Swapping side chains on a minibinder against a Minwuia thioesterase

The target is a thioesterase from Minwuia: MVRAEQCDHFGHMNVQFYDAALSDAFLHMLSLIGLGPAVVKQRRLGLAAVSMELKFRRELRPGDLYMVETGFLEVTERQVHTAHRMTRLTDGVLALNAHSLGFPFDLEARKRTIMPDDILAAARTFVAPKEAFGL

The starting binder is: DEEFEEELEEAEREFREELEEALKSGKITEKQYRDMEKELENLRPQMRENYRNRDSDEVTFTIDFPPGSGDTFFYIFKLYMKFIAFFVFRIRN

Predicted starting complex, target first:
Amino acid sequence: MVRAEQCDHFGHMNVQFYDAALSDAFLHMLSLIGLGPAVVKQRRLGLAAVSMELKFRRELRPGDLYMVETGFLEVTERQVHTAHRMTRLTDGVLALNAHSLGFPFDLEARKRTIMPDDILAAARTFVAPKEAFGL
Amino acid sequence: DEEFEEELEEAEREFREELEEALKSGKITEKQYRDMEKELENLRPQMRENYRNRDSDEVTFTIDFPPGSGDTFFYIFKLYMKFIAFFVFRIRN
Repeated sequence: MVRAEQCDHFGHMNVQFYDAALSDAFLHMLSLIGLGPAVVKQRRLGLAAVSMELKFRRELRPGDLYMVETGFLEVTERQVHTAHRMTRLTDGVLALNAHSLGFPFDLEARKRTIMPDDILAAARTFVAPKEAFGL
Repeated sequence: DEEFEEELEEAEREFREELEEALKSGKITEKQYRDMEKELENLRPQMRENYRNRDSDEVTFTIDFPPGSGDTFFYIFKLYMKFIAFFVFRIRN
């Protein structure tokens, strides 16, 4: 399970706060499994999303400290099931959890592809039960 | 309820304006634009359901994404979040 923690310095809009936090956590996880920005450009390989379910539970406000935990519920050579848990650190309350379905995508051919073995093996180390994400 | 429906119409209008700007600026393709505009048909019932259940502790959305690259995904995610967040933060307050 990958963790990303950062102090909130976004003081402007609530929507940009959630968007930025989830995007940063997901990009961090991608780097850890071998799909960082440089590798994506070199191997022309990424992950494409199909759908996402989001559950908003408690509001986060400018200045709140938070943590995002990101990982997988399931990973195969053809599909990934990603999950996220956002927690407000001041009181430990669950602010948001989410999960999404996606697939490995050949950026040059612009179609579905098979997850390379090295990336698949790395991704499998971040698989956790749904309860780890509050799902 | 009339006030909710007026707010929903305004949010949809703003979302479509964002989509048009994204298309003109080249941030999304014409196919992505059409797919996202069609997704409003799936999001609208979810907005109404969340309104009917507004006493609940949680608000849930399920969103389908147009096929595309990873870079485009984050931009599309941002546009959907702007549409949803307007509603989510309005009805829970």

All structures and outcomes here are computed by a structural model, so they are plausible but unverified by measurement.

What happens when the binder takes Phe61→Trp/Ile63→Leu/Phe77→Ile? Phe61 and Ile63, on its strand, touch target Phe56 and Leu54 respectively, while Phe77, on its third helix, meets target Asp19, Leu22, Met52 and Leu54. Predicted binding is far weaker, and the starting design stays. No reliable pose emerges, perhaps because reshaping three hydrophobic side chains together spoils a close fit.

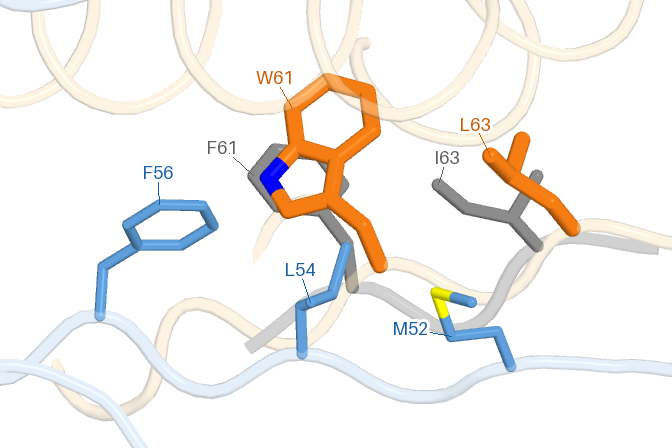
Phe61→Trp/Ile63→Leu near target Met52, Leu54 and Phe56, with old side chains gray, new ones orange and target residues blue. Throughout, dashed lines are the polar contacts of just the one model drawn; only those that persist from model to model count as bonds in the text.

How does Phe65→Leu/Gly70→Arg/Met81→His fare? Binder Phe65 lies along the target strand from Ala49 to Met52, Gly70 grazes target Leu47, and Met81 rests on target Phe56. This step comes out far behind in the prediction, with no dependable placement. Losing a ring and putting polar groups beside hydrophobic surfaces could both contribute.

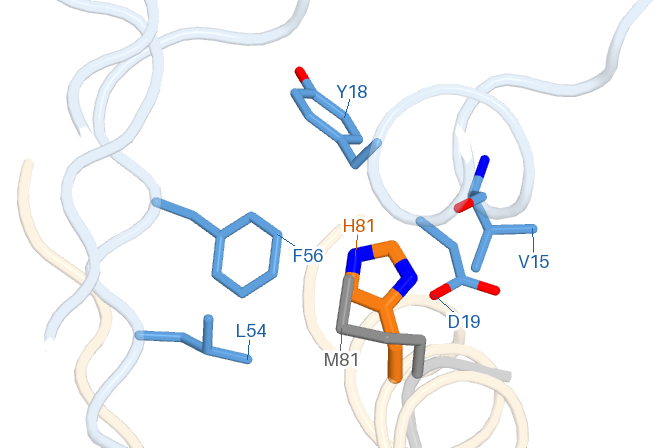
Met81→His beside target Val15, Tyr18, Leu54 and Phe56.

What follows from Glu58→Lys/Thr62→Ala/Lys78→Tyr? In a binder loop, Glu58 forms a salt bridge with target Arg57; Thr62 brushes target Met52 and Glu53, and Lys78 touches target Asp19. Computed binding goes down sharply, and the pose is uncertain. Lys58 might repel Arg57, but its effect cannot be separated from the other swaps.

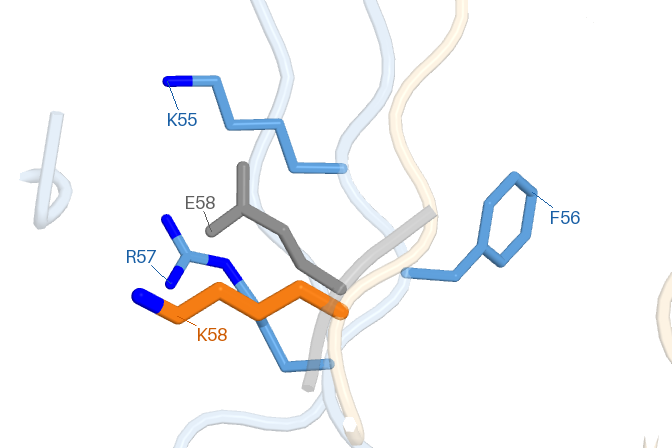
Glu58→Lys near target Lys55, Phe56 and Arg57.

Does Ile63→Asp/Phe74→Lys/Lys78→Arg help or hurt? Binder Ile63 sits against target Leu54, while Phe74 covers Ser23, Phe26 and Leu27 on a target helix and Lys78 meets target Asp19. The step is expected to hurt greatly, and the model cannot settle on a complex. A likely cause is the cost of taking charges out of water to occupy two hydrophobic sites.

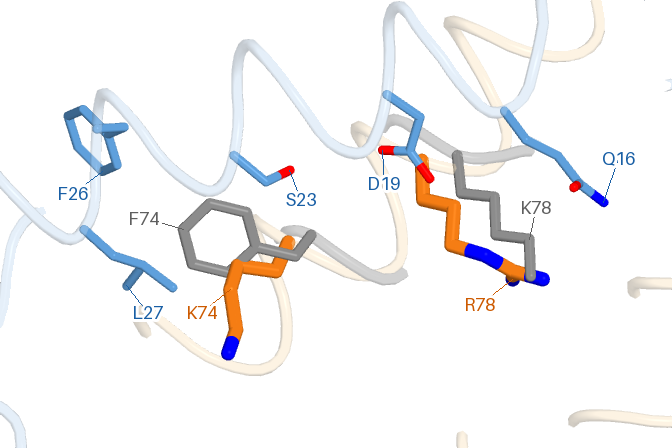
Phe74→Lys/Lys78→Arg facing target Asp19, Ser23, Phe26 and Leu27.

What about Thr62→Phe/Ile63→Val/Phe89→Leu? Binder Thr62 hardly reaches the target, Ile63 touches target Leu54, and loop residue Phe89 lies on target Asn14 and Tyr18. The variant is inferior by the score. Phe62 gains target Ser51 and Glu53, but Val63 trades Leu54 for Met52 and Leu89 loses Tyr18, so the smaller side chains may give up more than the new ring adds.

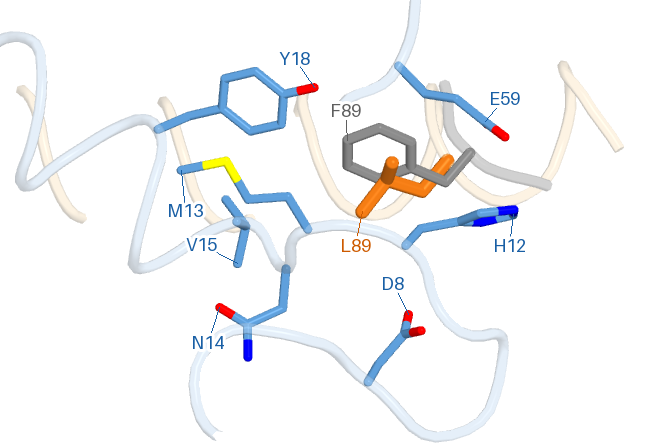
Phe89→Leu near target Asn14, Val15 and Tyr18.

Where does Asp57→Tyr/Thr62→His/Ile63→Leu land? Binder Asp57 skims target Phe56 and Arg57, Thr62 skims target Met52 and Glu53, and Ile63 contacts target Leu54. Predicted binding is about the same, so the starting design is kept. His62 hydrogen-bonds to Glu53, Tyr57 stays peripheral, and Leu63 preserves isoleucine's contacts. This suggests that Leu63 was not the main trouble in the first step.

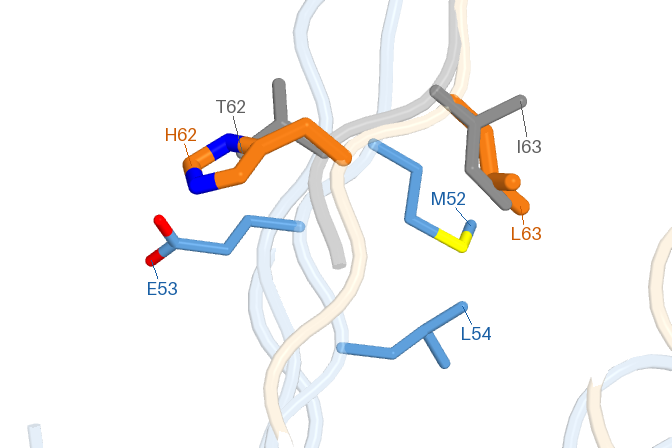
Thr62→His/Ile63→Leu along target Met52, Glu53 and Leu54.

What does Asp57→Thr/Phe73→Met/Lys82→Val do? Binder Asp57 is at the fringe, while helix residues Phe73 and Lys82 touch target Ala49 and Val15 respectively. Computed binding falls a long way. With no trustworthy pose, the contacts cannot say which swap is responsible.

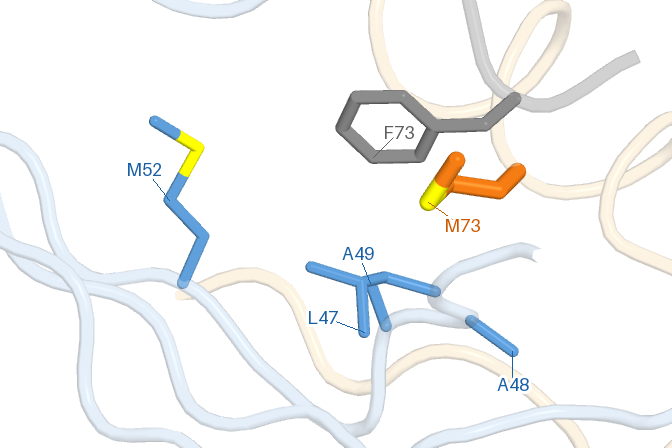
Phe73→Met beside target Leu47, Ala48, Ala49 and Met52.

How does Ile63→Thr/Lys78→Asn/Ile84→Trp compare? The old side chains meet target Leu54, Asp19 and Phe56, in that order. The variant is far inferior by the score and cannot be placed reliably. Threonine may be too polar beside Leu54, and tryptophan too bulky beside Phe56.

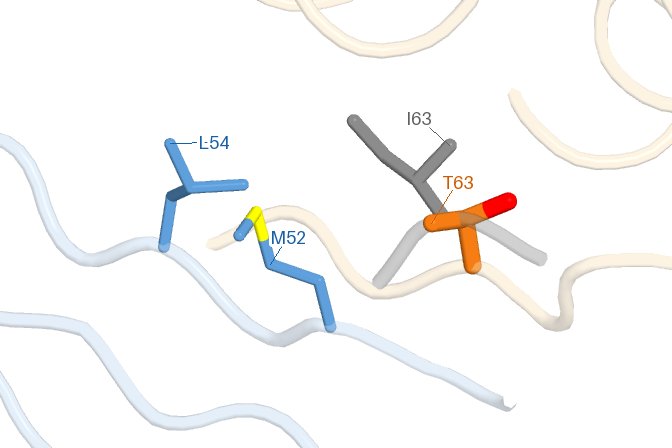
Ile63→Thr next to target Met52 and Leu54.

What comes of Phe73→Gln/Phe74→Leu/Val88→Glu? Binder Phe73 touches target Ala49, Phe74 spans target Ser23, Phe26 and Leu27, and Val88 leans on target Phe56. This step comes out ahead in the prediction and becomes the best design so far. Gln73 lies against target Ala48 and Ala49 and hydrogen-bonds to the Ala49 backbone, while Leu74 keeps only Leu27 and Glu88 makes little contact. The new bond, which a phenyl ring cannot offer, is a plausible source of the gain, though no swap is isolated.

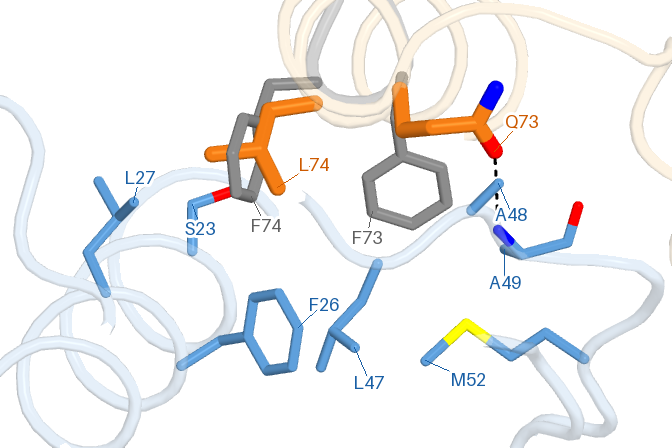
Phe73→Gln/Phe74→Leu near target Ser23, Phe26, Leu27, Ala48 and Ala49.

On this new base, what is the effect of Phe61→Tyr/Leu74→Phe/Ile84→Thr? Binder Phe61 and Ile84 both touch target Phe56, and Leu74 touches target Leu27. Predicted binding is much weaker. Those contacts survive, and Phe74 adds target Ser23, so they do not explain the drop. Possibly the new hydroxyl groups sit poorly around the hydrophobic Phe56.

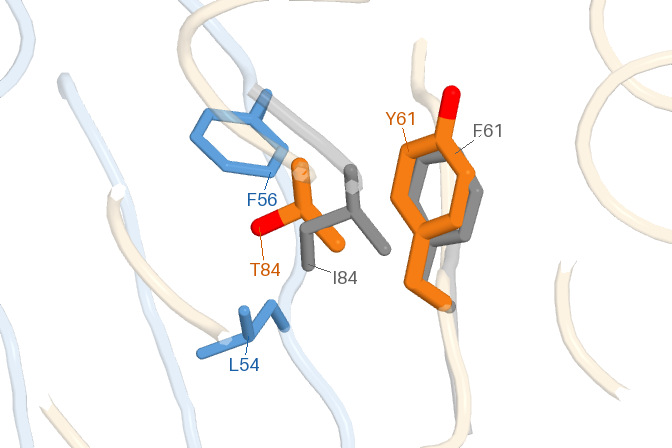
Phe61→Tyr/Ile84→Thr beside target Leu54 and Phe56.

Which way does Leu74→Pro/Ala85→Leu move things? Both lie in the binder's third helix, Leu74 against target Leu27 and Ala85 against target Val15. The prediction is roughly level, and neither swap is kept. Pro74 has no lasting contact, whereas Leu85 reaches target Val15, Tyr18 and Phe56, so a gain at one end may offset a loss at the other.

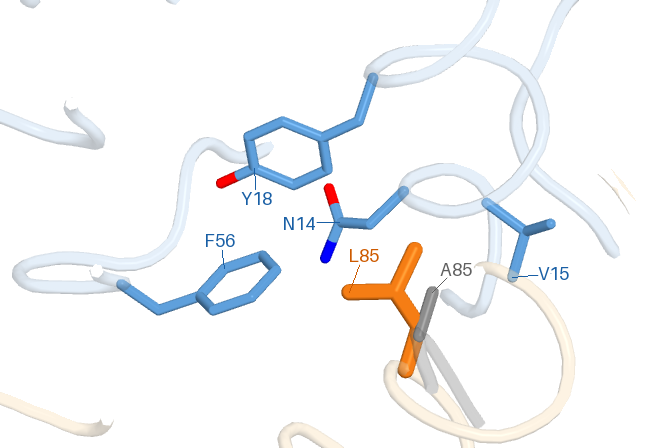
Ala85→Leu near target Val15, Tyr18 and Phe56.

What happens with Ile63→Val/Phe89→Met? Binder Ile63 contacts target Leu54, and Phe89 now rests on target Asn14 and Val15. Computed binding goes down. Val63 keeps its backbone bond to target Met52 but loses Leu54, and Met89 holds only Asn14. As when these two positions last changed together, thinner packing is a likely reason.

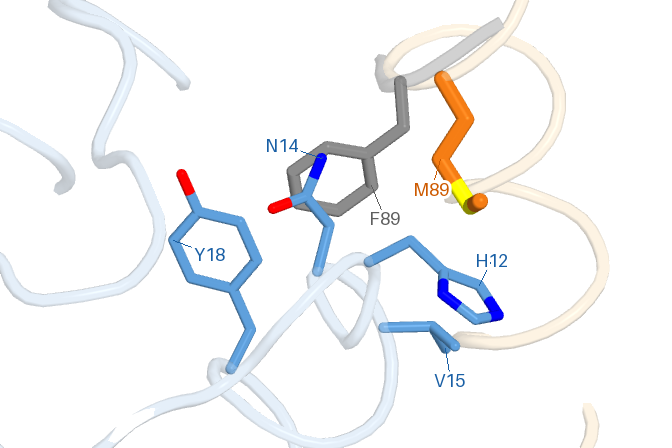
Phe89→Met near target His12, Asn14, Val15 and Tyr18.

How does the binder respond to Glu58→Gln/Phe61→Asp/Met81→Tyr? Its Glu58 forms salt bridges with target Lys55 and Arg57, Phe61 touches target Phe56, and Met81 now meets target Tyr18 and Leu54. The step falls far behind in the prediction, leaving no clear pose. A carboxylate in place of the ring beside Phe56 is a reasonable suspect, although Tyr81 could also crowd the site.

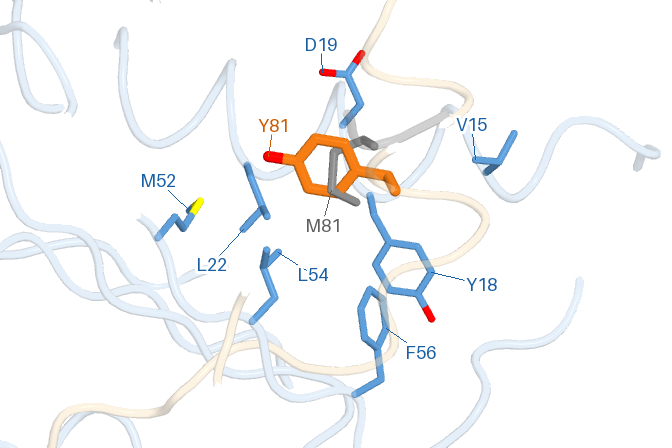
Met81→Tyr laid onto the earlier design's pose, near target Tyr18, Leu22, Leu54 and Phe56.

Is Val59→Phe/Gly70→Tyr/Gln73→Phe a gain or a loss? Binder Val59 pairs its backbone with target Phe56, Gly70 grazes target Leu47, Phe105 and Leu107, and Gln73 bonds to target Ala49. The step is expected to hurt. Phe59 adds packing against Phe56, and Tyr70 reaches target Leu30, Val40, Gly46 and Leu47, but Phe73 loses the hydrogen bond. That bond may outweigh the extra contact, or tyrosine may be too large here.

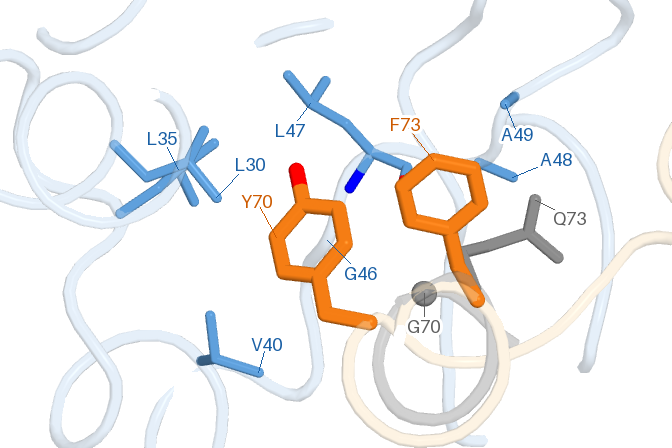
Gly70→Tyr/Gln73→Phe among target Leu30, Val40, Leu47 and Ala49.

What results from Phe65→Gly/Gly68→Leu/Asn93→Tyr? Binder Phe65 covers target Ala49 to Ser51 and shares a backbone bond with Val50; Gly68 brushes target Phe105 and Arg110, and Asn93 hydrogen-bonds to target Glu59. Predicted binding is far weaker, with no convincing complex. Glycine at 65 removes the ring and may loosen the strand, though the two loop swaps could share the blame.

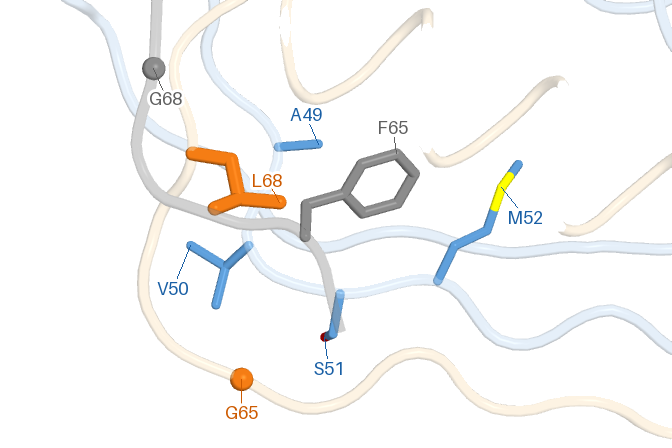
Phe65→Gly/Gly68→Leu laid onto the earlier design's pose, with target Ala49 to Met52.

What should be expected of Ile63→Val/Lys78→Glu/Asn93→Asp? The old residues contact target Leu54, Asp19 and Glu59 respectively. Computed binding hardly moves, and the swaps are not carried forward. Val63 again loses Leu54, and each new acid sits near a like charge, perhaps softened by water. Valine's apparent tolerability here points toward binder position 89 as the cause in the two earlier Val63 steps.

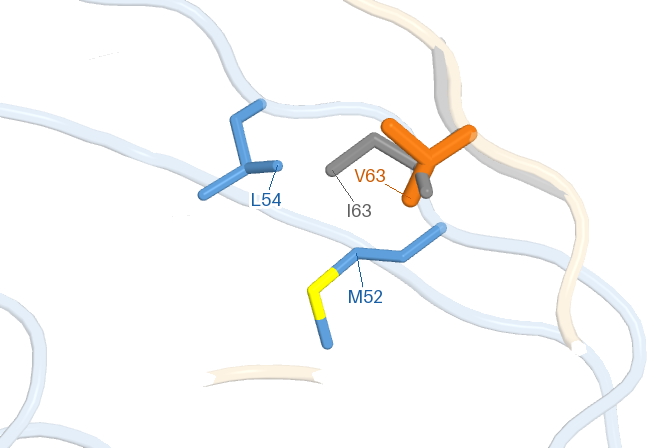
Ile63→Val beside target Met52 and Leu54.

How does Asp64→His/Lys78→Arg turn out? On the binder strand, Asp64 only skims target Val50 and Ser51, while Lys78 touches target Asp19. The pair is superior by the score and gives the new best design so far. His64 settles against Ser51 and Arg78 stays on Asp19; elsewhere, binder Asp57 gains a salt bridge with target Arg58 and Ile63 gains packing with target Met52. A snugger strand may be the reason, but either swap could contribute.

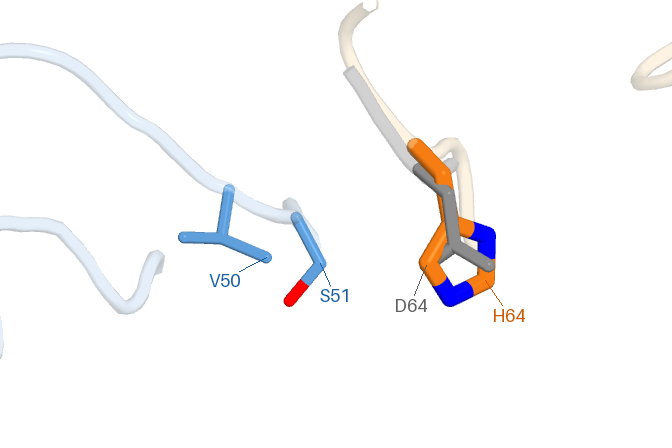
Asp64→His next to target Val50 and Ser51.

What does Glu58→Gly/Asp71→Glu/Lys82→Ser bring? Binder Glu58 pairs its charge with target Lys55 and Arg57, Asp71 pairs with target Arg110, and Lys82 now has no consistent partner. The variant comes out behind in the prediction. Ser82 touches target Val15, but neither Gly58 nor Glu71 keeps a salt bridge, and one or both losses may account for the decline.

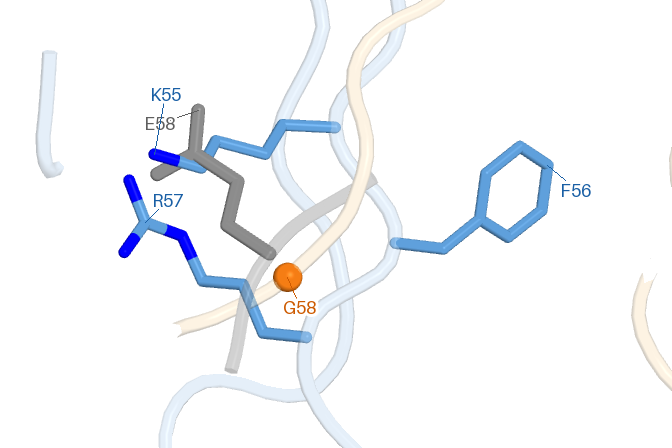
Glu58→Gly near target Lys55, Phe56 and Arg57.

What happens with Glu14→Gln/Glu58→Gly/Gly70→Val? Glu14, in the binder's first helix, has no regular target contact, Glu58 bridges to target Lys55 and Arg57, and Gly70 grazes target Ala48, Phe105 and Leu107. Predicted binding is stronger, and all three swaps are kept. Val70 reaches target Leu30, and binder Pro67, Leu74 and Phe77 gain target Phe105, Ser23 and Asp19 respectively, although some packing around target Phe56 is lost. Valine plausibly fills a hydrophobic gap, but it is not tested alone. Since Gly58 appears here too, the previous decline may owe more to position 71 or 82.

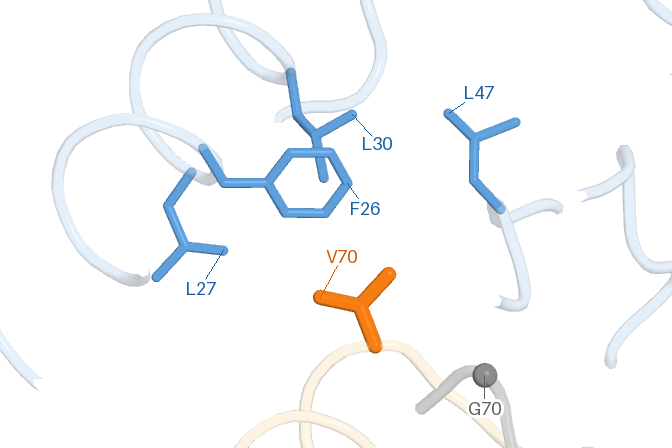
Gly70→Val, with the old binder laid onto the new pose, near target Phe26, Leu27, Leu30 and Leu47.

This last design is the best overall, far ahead of the start in the prediction: DEEFEEELEEAERQFREELEEALKSGKITEKQYRDMEKELENLRPQMRENYRNRDSDGVTFTIHFPPGSVDTQLYIFRLYMKFIAFFEFRIRN

It carries Gln14, Gly58, His64, Val70, Gln73, Leu74, Arg78 and Glu88, and its interface is modelled with confidence.

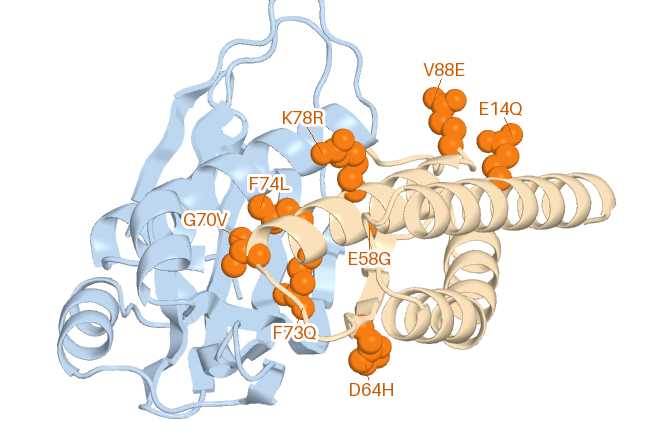
The final complex, with the target pale blue, the binder pale orange and side chains that differ from the start as orange spheres.

The predictions favor a binder strand whose residues 59, 61, 63 and 65 pair backbones with target Phe56, Leu54, Met52 and Val50. They favor phenylalanine at 61 and 65, an aliphatic side chain at 63, and possibly histidine at 64. On the binder's third helix, the favored set is a compact hydrophobe at 70 for target Leu30, glutamine at 73 for the target Ala49 backbone, and leucine at 74 for target Leu27. Binder Phe77 and Met81 cover the target's hydrophobic patch of Val15, Leu22, Met52, Leu54 and Phe56. Binder Arg78 ends in a salt bridge with target Asp19, though charge pairing at 78 and 58 appears dispensable.

Because the swaps come in groups, the cautions are inferences. The predictions favor keeping the ring at binder position 89, and avoiding charges at 61, 63 and 74 and added polarity or bulk at 61, 81 and 84.